Student: How does an antibody grip a surface where charged and polar side chains lie among small hydrophobic patches? Covering them means making up for the water they lose.

The target is a glutaredoxin from Myxococcota: MSAKVEVYKTPYCGFCVRAVSLLRSKGVPFDEIDVSQDDATRHWLVETTGQRTVPQIFINGKPVGGFTELNALDRSGRLDGLLAEPEAL

The starting antibody Fv is: VH: EVQLVESGGGLVQPGGSLRLSCAASGFTFSSYFMNWVRQAPGKGLEWVSWILASSGVPYYADSVKGRFTISRDNAKNSLSLQMNSLRDEDTAVYYCARWDIKRGDLAMDVWGQGTTVTVSS VL: DIQMTQSPSSVSASVGDRVTITCRASQGISDYLAWYQQKPGKAPKFLIYAASKLASGVPSRFSGSGSGTDFTLTISSLQPEDFATYYCLQYSSSSDTFGGGTKVEIK

Folding the sequences together gives this model.
Amino acid sequence: MSAKVEVYKTPYCGFCVRAVSLLRSKGVPFDEIDVSQDDATRHWLVETTGQRTVPQIFINGKPVGGFTELNALDRSGRLDGLLAEPEAL
Amino acid sequence: EVQLVESGGGLVQPGGSLRLSCAASGFTFSSYFMNWVRQAPGKGLEWVSWILASSGVPYYADSVKGRFTISRDNAKNSLSLQMNSLRDEDTAVYYCARWDIKRGDLAMDVWGQGTTVTVSS
Amino acid sequence: DIQMTQSPSSVSASVGDRVTITCRASQGISDYLAWYQQKPGKAPKFLIYAASKLASGVPSRFSGSGSGTDFTLTISSLQPEDFATYYCLQYSSSSDTFGGGTKVEIK
Repeated sequence: MSAKVEVYKTPYCGFCVRAVSLLRSKGVPFDEIDVSQDDATRHWLVETTGQRTVPQIFINGKPVGGFTELNALDRSGRLDGLLAEPEAL
Repeated sequence: EVQLVESGGGLVQPGGSLRLSCAASGFTFSSYFMNWVRQAPGKGLEWVSWILASSGVPYYADSVKGRFTISRDNAKNSLSLQMNSLRDEDTAVYYCARWDIKRGDLAMDVWGQGTTVTVSS
Repeated sequence: DIQMTQSPSSVSASVGDRVTITCRASQGISDYLAWYQQKPGKAPKFLIYAASKLASGVPSRFSGSGSGTDFTLTISSLQPEDFATYYCLQYSSSSDTFGGGTKVEIK
């Protein structure tokens, strides 16, 4: 069982490409949500994260941040543990 | 050619109102978040407001919240800033700037030349 | 709001000098830091985004570095057209914040 992972992204975002690539290298399933034409979701992201940028990554419903934060978790060895923890019921 | 052209600046008394406009050309306006940034004489840059591309949900700096209203008309490629209850500290050059919604890591990349607002007794 | 502390406020330099400008954020902003160049009476010109990526058409003598809270703009060999005021911008939050600016002047 693995975590529920969501990546809010746009098609031409360099950090989005890097975030997706990192998650694919982990072999875990994740949802890519294109927000380029979705103002309601962009507004929700700003209210939820305080940030207007993409990517925005959620693991088990908790915001992790963008690519830089995801990569820092991986470099510190913490990402694999987060990805292995299933969403609480 | 990508262009942003601000207009509507002028001299106004404290407590007065002005409406600024920004005309966009050379790009798909509805694919960009739009921003107002101002610069008081001899001072640095200060972000004022930005607005989502289609829904028109606005965001404001605390210094202007409740007094300024950002809006856009995508059919006319036009951005507006309604400024009410103007104060001396609102004196500045006002710039509009765009942010590509498809480039989530890109900042404001194209700016207009600015329009000057002077608030003076 | 995230505060951006930019230093120095000014620097006097000669053509060919290496110039370093710093910005510090009051909280982590990841890599969402841009640099702008502004000459008197002109709109800001986009130089660097994502802390280190050059905007289109920007000469390679400009470079940016940093992540999190501490960021640097470097001009490796100052040219006559580089005398200007430089601003950093955090664009991580829904409320953008500029640094106070650094004026690069001819010595």

Tutor: It has to match both shape and chemistry. The structures here, and the effect of every edit, come from computational prediction rather than measurement. Binder residues carry HC or LC, for heavy or light chain, and unmarked residues are the target's. Numbering is sequential along each chain.

Student: What happens with HC A53R?

Tutor: HC Ala53, in CDR-H2, hydrogen-bonds to Asp39 through its backbone. The variant ranks lower than the start, which is kept. No reliable pose emerges, so the contacts cannot say why.

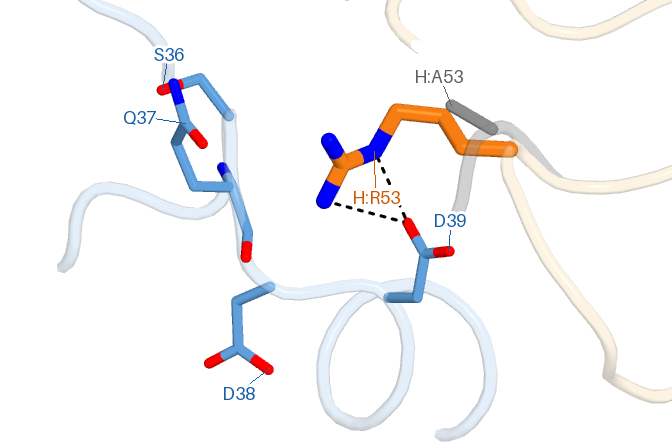
HC A53R near target Ser36 and Asp39, with the old side chain gray, the new one orange and target residues blue. Only one of the repeated predictions is pictured each time, with dashes for its possible hydrogen bonds; the text follows the consensus of the predictions, so the two can differ.

Student: And HC I101L?

Tutor: HC Ile101, in CDR-H3, rests against Ser36. Leucine comes out ahead in the prediction and is carried forward. It only grazes Thr10 and Arg42, but HC Tyr59 gains a hydrogen bond to Glu47 and HC Phe33 meets Arg52, while LC Asp31 and LC Tyr32 leave Phe15. The different branching may let the heavy chain settle better.

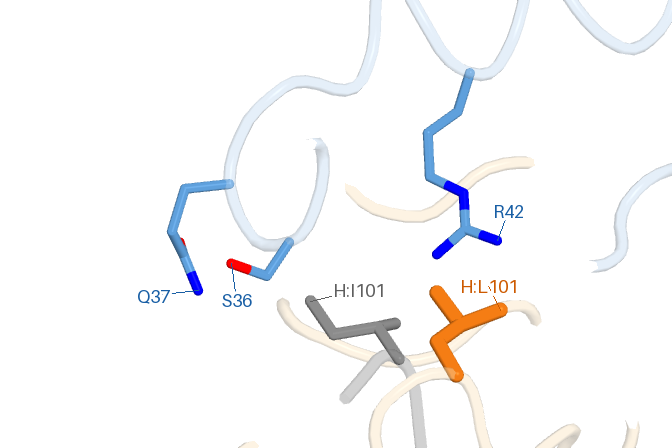
HC I101L beside target Ser36, Gln37 and Arg42.

Student: What does HC F33E do?

Tutor: HC Phe33, in CDR-H1, lies against Arg42 and Arg52. The edit is predicted to improve binding and joins HC Leu101 in the best design so far. Glutamate forms a salt bridge with Arg42, and HC Leu101 now engages Thr10 and Ser36, though HC Ala53 loses its bond to Asp39. A negative charge probably suits this arginine-rich patch better than a ring.

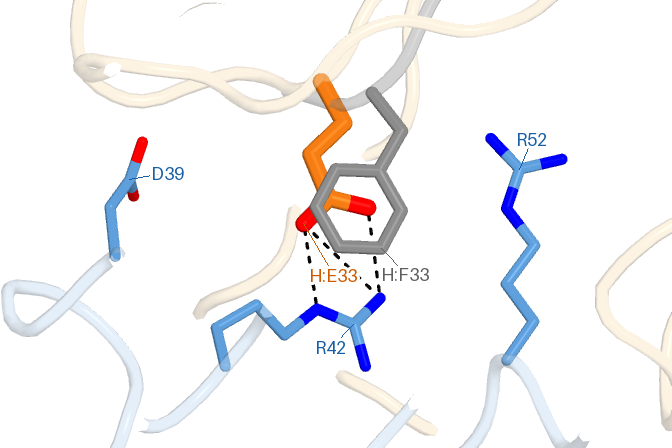
HC F33E with target Asp39, Arg42 and Arg52.

Student: How does HC G104R fare?

Tutor: The backbone of HC Gly104, in CDR-H3, hydrogen-bonds to Thr10. This variant scores far below the best design so far. Arginine merely brushes Cys13, and HC Leu101 loses its packing against Thr10. The loop may lack room for a side chain here, or need glycine's backbone freedom.

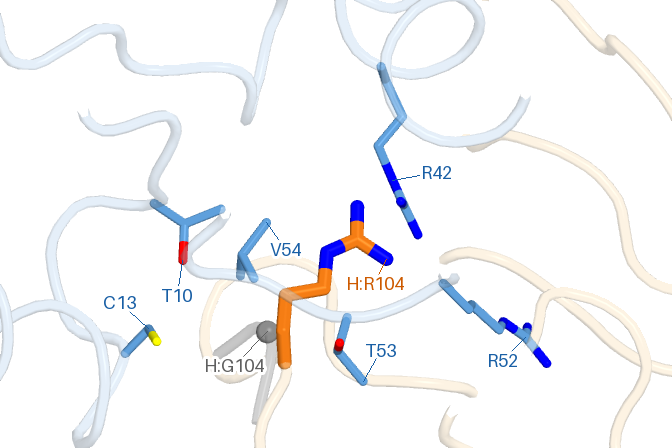
HC G104R among target Thr10, Cys13, Arg52 and Val54.

Student: What about HC L101F?

Tutor: HC Leu101 touches Thr10, Ser36 and Arg42, with a backbone hydrogen bond to Thr10. Phenylalanine is predicted to weaken binding. The ring contacts Val35, Ser36 and Arg42, but HC Lys102 lets go of Tyr12 and HC Gly104 of Thr10. Its bulk seems to displace the neighbouring loop.

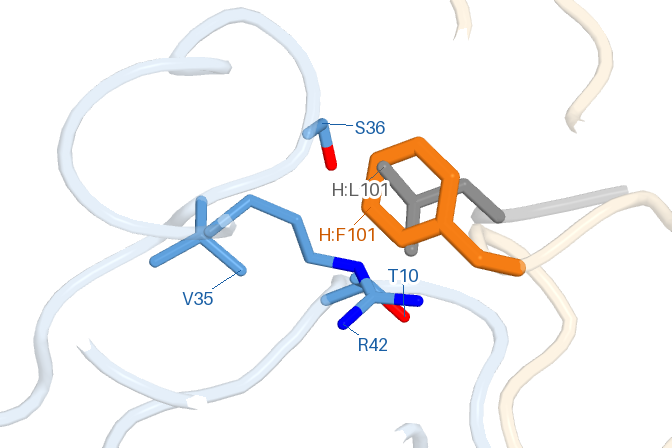
HC L101F near target Thr10, Val35, Ser36 and Arg42.

Student: And LC S94P, on the light chain?

Tutor: LC Ser94, in CDR-L3, shares a backbone-to-backbone hydrogen bond with Gly50. The variant ranks about level, so serine stays. Proline has no amide hydrogen to donate, and the bond gives way to packing against Val46, Gly50 and Gln51, while HC Trp50 leaves Val46. Gains and losses plausibly cancel.

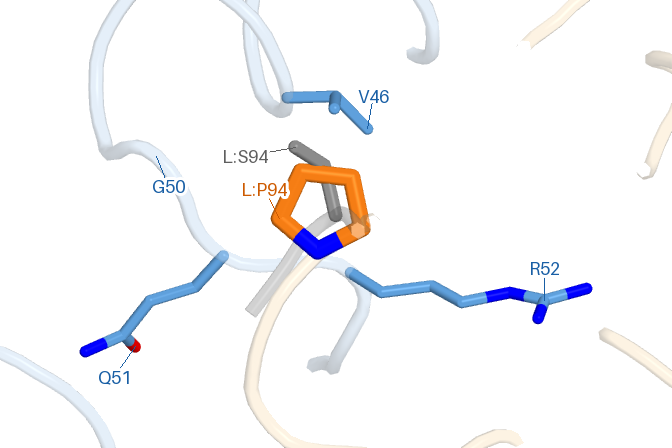
LC S94P beside target Val46, Gly50 and Gln51.

Student: What comes of HC K102L?

Tutor: HC Lys102, in CDR-H3, leans on Tyr12 and bonds through its backbone to Thr10 and Tyr12. Predicted binding is essentially unchanged, and lysine is retained. Leucine keeps those contacts, reaches Pro11 and adds a backbone bond to Cys13, although HC Gly104 releases Thr10. The backbone probably matters more here than the charge.

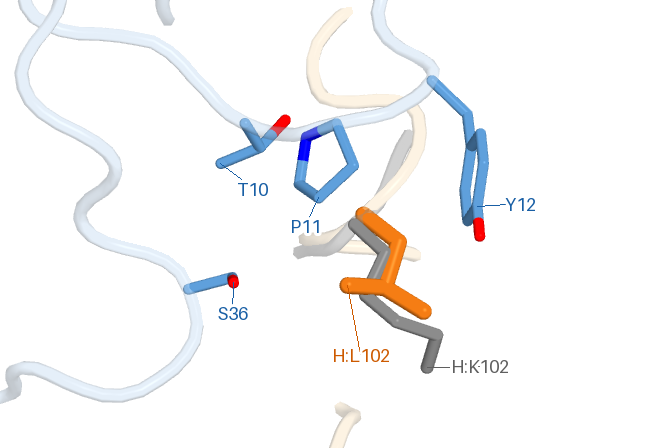
HC K102L with target Thr10, Pro11 and Tyr12.

Student: How about HC D105I?

Tutor: HC Asp105, also in CDR-H3, touches Cys13 and Phe15 and hydrogen-bonds to the Gly14 backbone. Isoleucine comes out behind in the prediction. It finds no lasting contact, and HC Lys102 loses its backbone bonds. Aspartate likely suits the exposed amide at the start of this target helix, which a hydrocarbon cannot satisfy.

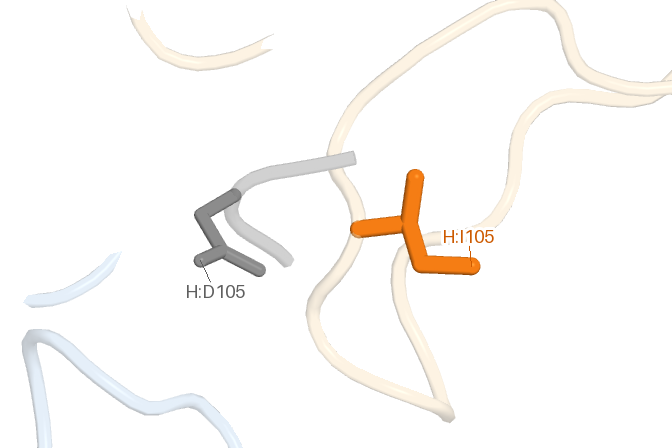
HC D105I, with the old binder laid onto the new pose and no target residue near enough to draw.

Student: What is the effect of HC W99K?

Tutor: HC Trp99, in CDR-H3, covers Arg52 and Thr53. The edit is predicted to impair binding greatly. Lysine hardly reaches Arg52, and HC Leu101 comes off Thr10, though HC Glu33 gains a salt bridge to Arg52. Losing the broad ring is the likely cost, perhaps compounded by like charges.

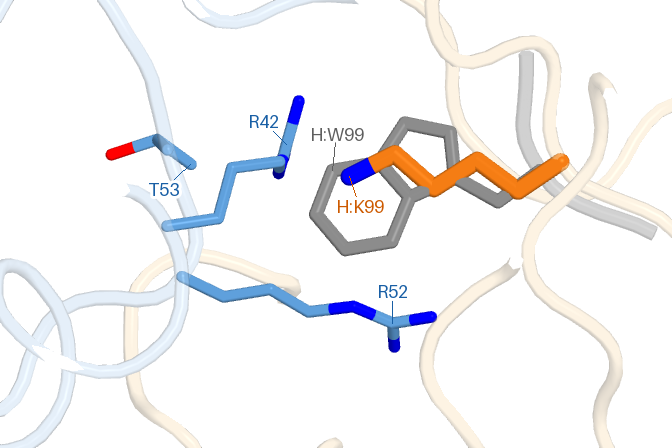
HC W99K near target Arg42, Arg52 and Thr53.

Student: And HC G104D?

Tutor: This again replaces the glycine whose backbone bonds to Thr10. The variant ranks much lower. Aspartate just skims Cys13, and HC Tyr59 loses Glu47. Since both charges fare poorly, tight space or backbone geometry is a likelier explanation than charge.

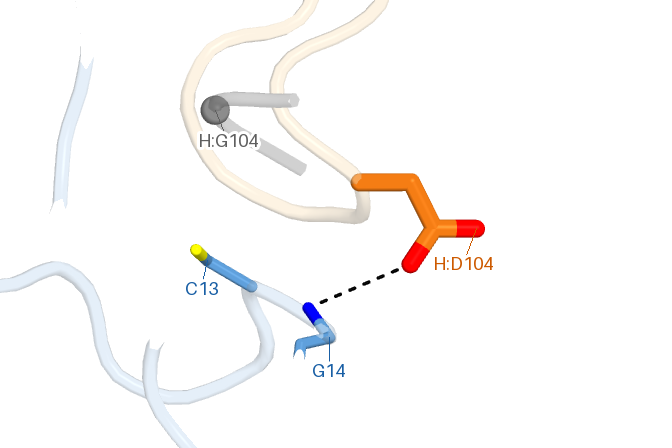
HC G104D near target Cys13 and Gly14, with the old binder laid onto the new pose.

Student: Where does HC W99Q land?

Tutor: Glutamine takes the place of the ring over Arg52 and Thr53, and it scores far below the best design so far. It does hydrogen-bond to Arg52, but HC Asn35 loses its own bond there, and HC Glu33 ends up near the like-charged Asp39. A polar contact apparently cannot replace the aromatic surface.

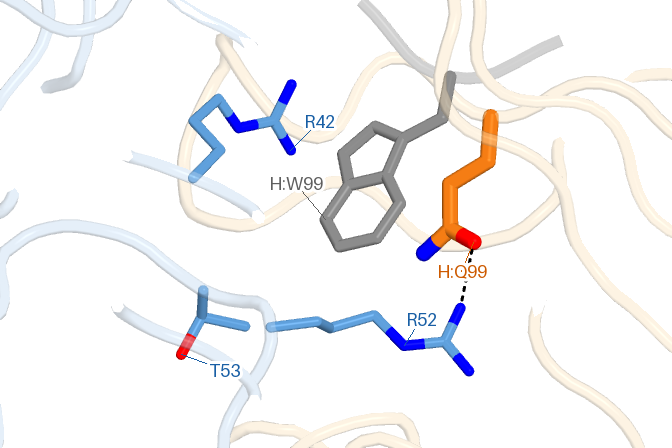
HC W99Q with target Arg42, Arg52 and Thr53.

Student: What about LC S30Y?

Tutor: LC Ser30, in CDR-L1, sits against Thr68 and hydrogen-bonds to Glu69. Tyrosine is predicted to weaken binding sharply. It touches both residues but lacks the hydrogen bond, and the bonds from LC Tyr32 to Val54 and HC Gly104 to Thr10 also disappear. A large ring here may shift the whole fit.

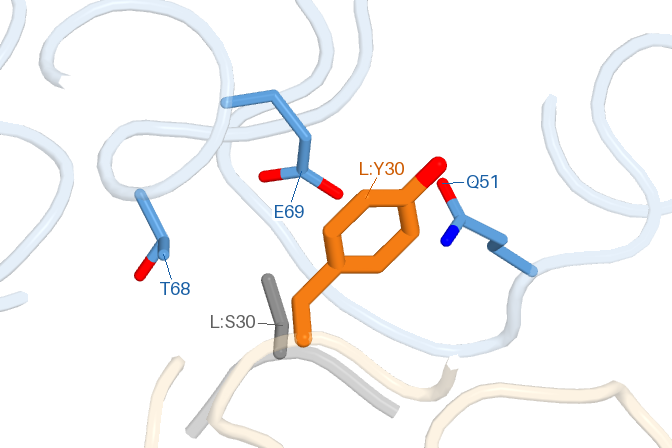
LC S30Y beside target Gln51, Thr68 and Glu69.

Student: How does HC L101A compare?

Tutor: It shortens the leucine lying among Thr10, Ser36 and Arg42. The result ranks lower. Alanine keeps only a faint contact with Thr10, and HC Gly104 loses its bond there. A methyl group is probably too small to fill the space.

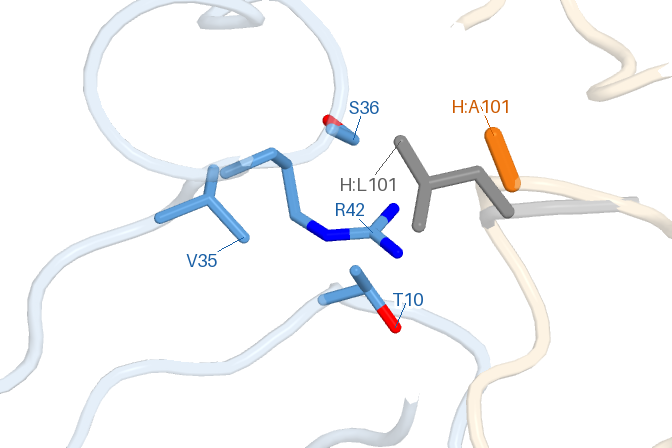
HC L101A near target Thr10, Ser36 and Arg42.

Student: And HC L101Y?

Tutor: Against leucine, with its hold on Thr10, Ser36 and Arg42, tyrosine comes out behind in the prediction. It contacts Ser36 and Arg42 and hydrogen-bonds to the Ser36 backbone, but HC Lys102 loses Tyr12 and HC Gly104 loses Thr10. As with phenylalanine, the ring seems to gain contacts at its neighbours' expense.

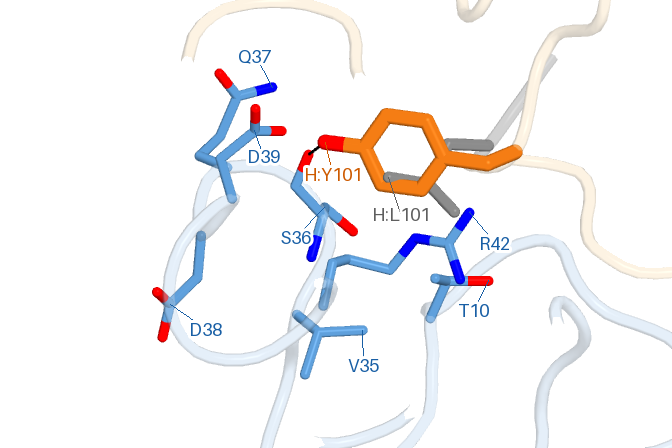
HC L101Y among target Thr10, Ser36, Asp39 and Arg42.

Student: What does HC L101M give?

Tutor: The comparison is again with leucine touching Thr10, Ser36 and Arg42. Methionine scores below it. It keeps Thr10 and Arg42 but trades Ser36 for Val54, and HC Lys102 stops leaning on Tyr12. Leucine's particular shape seems to count, beyond size and hydrophobicity.

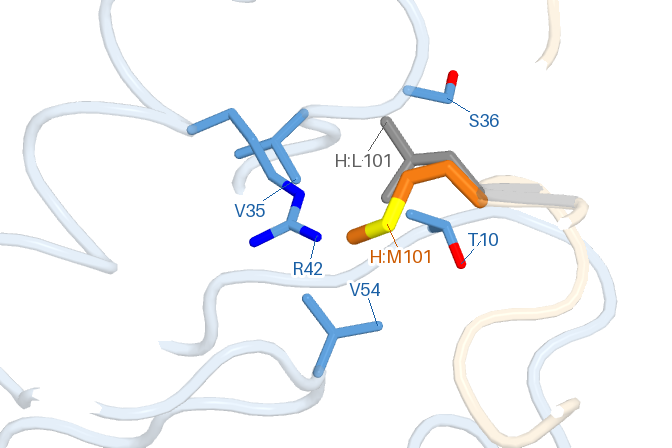
HC L101M with target Thr10, Ser36, Arg42 and Val54.

Student: What happens with HC W50D?

Tutor: HC Trp50, in CDR-H2, spans Val46 and Arg52. Aspartate is predicted to impair binding severely. The pose is too uncertain to read contacts from, so lost aromatic packing is only a plausible explanation.

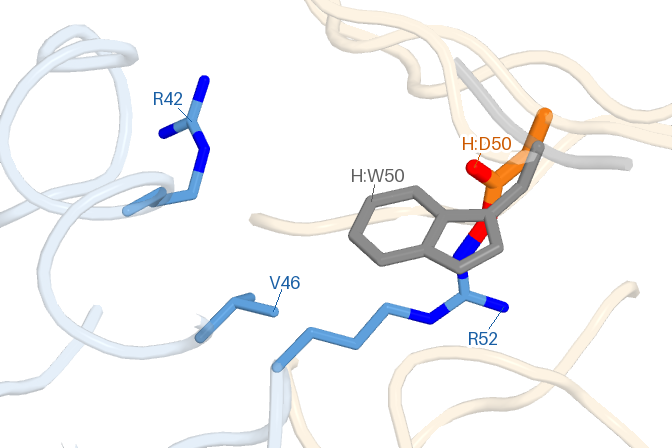
HC W50D near target Arg42, Val46 and Arg52.

Student: And LC Y91Q?

Tutor: LC Tyr91, in CDR-L3, rests on Thr53. With glutamine, the variant ranks lower. The new side chain only grazes Arg52 and Thr53, and LC Asp96 loses its packing against Arg52. The ring probably supports this target loop better than a flexible amide.

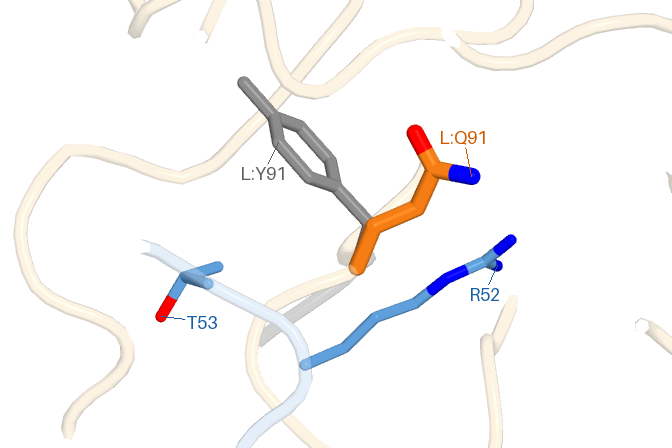
LC Y91Q beside target Arg52 and Thr53.

Student: Which design is best overall?

Tutor: The one carrying HC I101L and HC F33E. It ranks far higher than the start, and its interface is predicted with moderate confidence.

Its sequence is: VH: EVQLVESGGGLVQPGGSLRLSCAASGFTFSSYEMNWVRQAPGKGLEWVSWILASSGVPYYADSVKGRFTISRDNAKNSLSLQMNSLRDEDTAVYYCARWDLKRGDLAMDVWGQGTTVTVSS VL: DIQMTQSPSSVSASVGDRVTITCRASQGISDYLAWYQQKPGKAPKFLIYAASKLASGVPSRFSGSGSGTDFTLTISSLQPEDFATYYCLQYSSSSDTFGGGTKVEIK

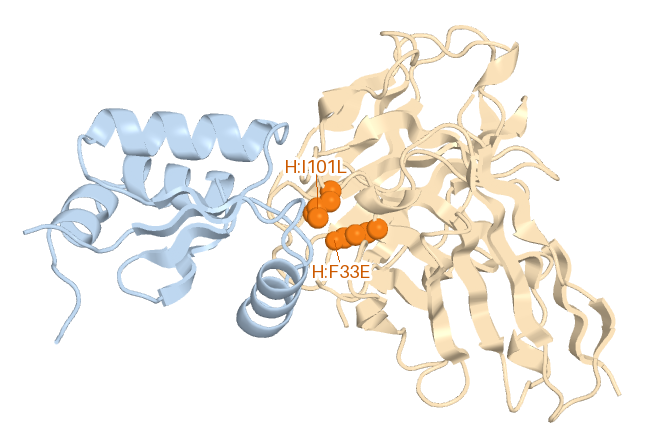
The final complex, with the target pale blue, the binder pale orange and the side chains that differ from the start as orange spheres.

Student: So what does this target want from a binder?

Tutor: The predictions favor aromatic surfaces around Val46, Arg52 and Thr53, supplied by HC Trp50, HC Trp99 and LC Tyr91. Beside them, they favor an acid at HC position 33 to pair with Arg42. LC Asp96 pairs with Arg52 in the model too, though no variant tests it.

In CDR-H3, they favor HC Leu101 for its shape and HC Gly104 for its lack of a side chain, with the loop backbone bonded to Thr10 and Tyr12, and HC Asp105 meeting the Gly14 backbone. Near Thr68 and Glu69, small, polar LC Ser30 is preferred to tyrosine. HC position 102 tolerates leucine and LC position 94 proline, without gain.

The predictions argue against swapping those tryptophans or LC Tyr91 for polar or charged residues, putting arginine at HC position 53, or accepting a new side-chain contact at the cost of the CDR-H3 backbone bonds.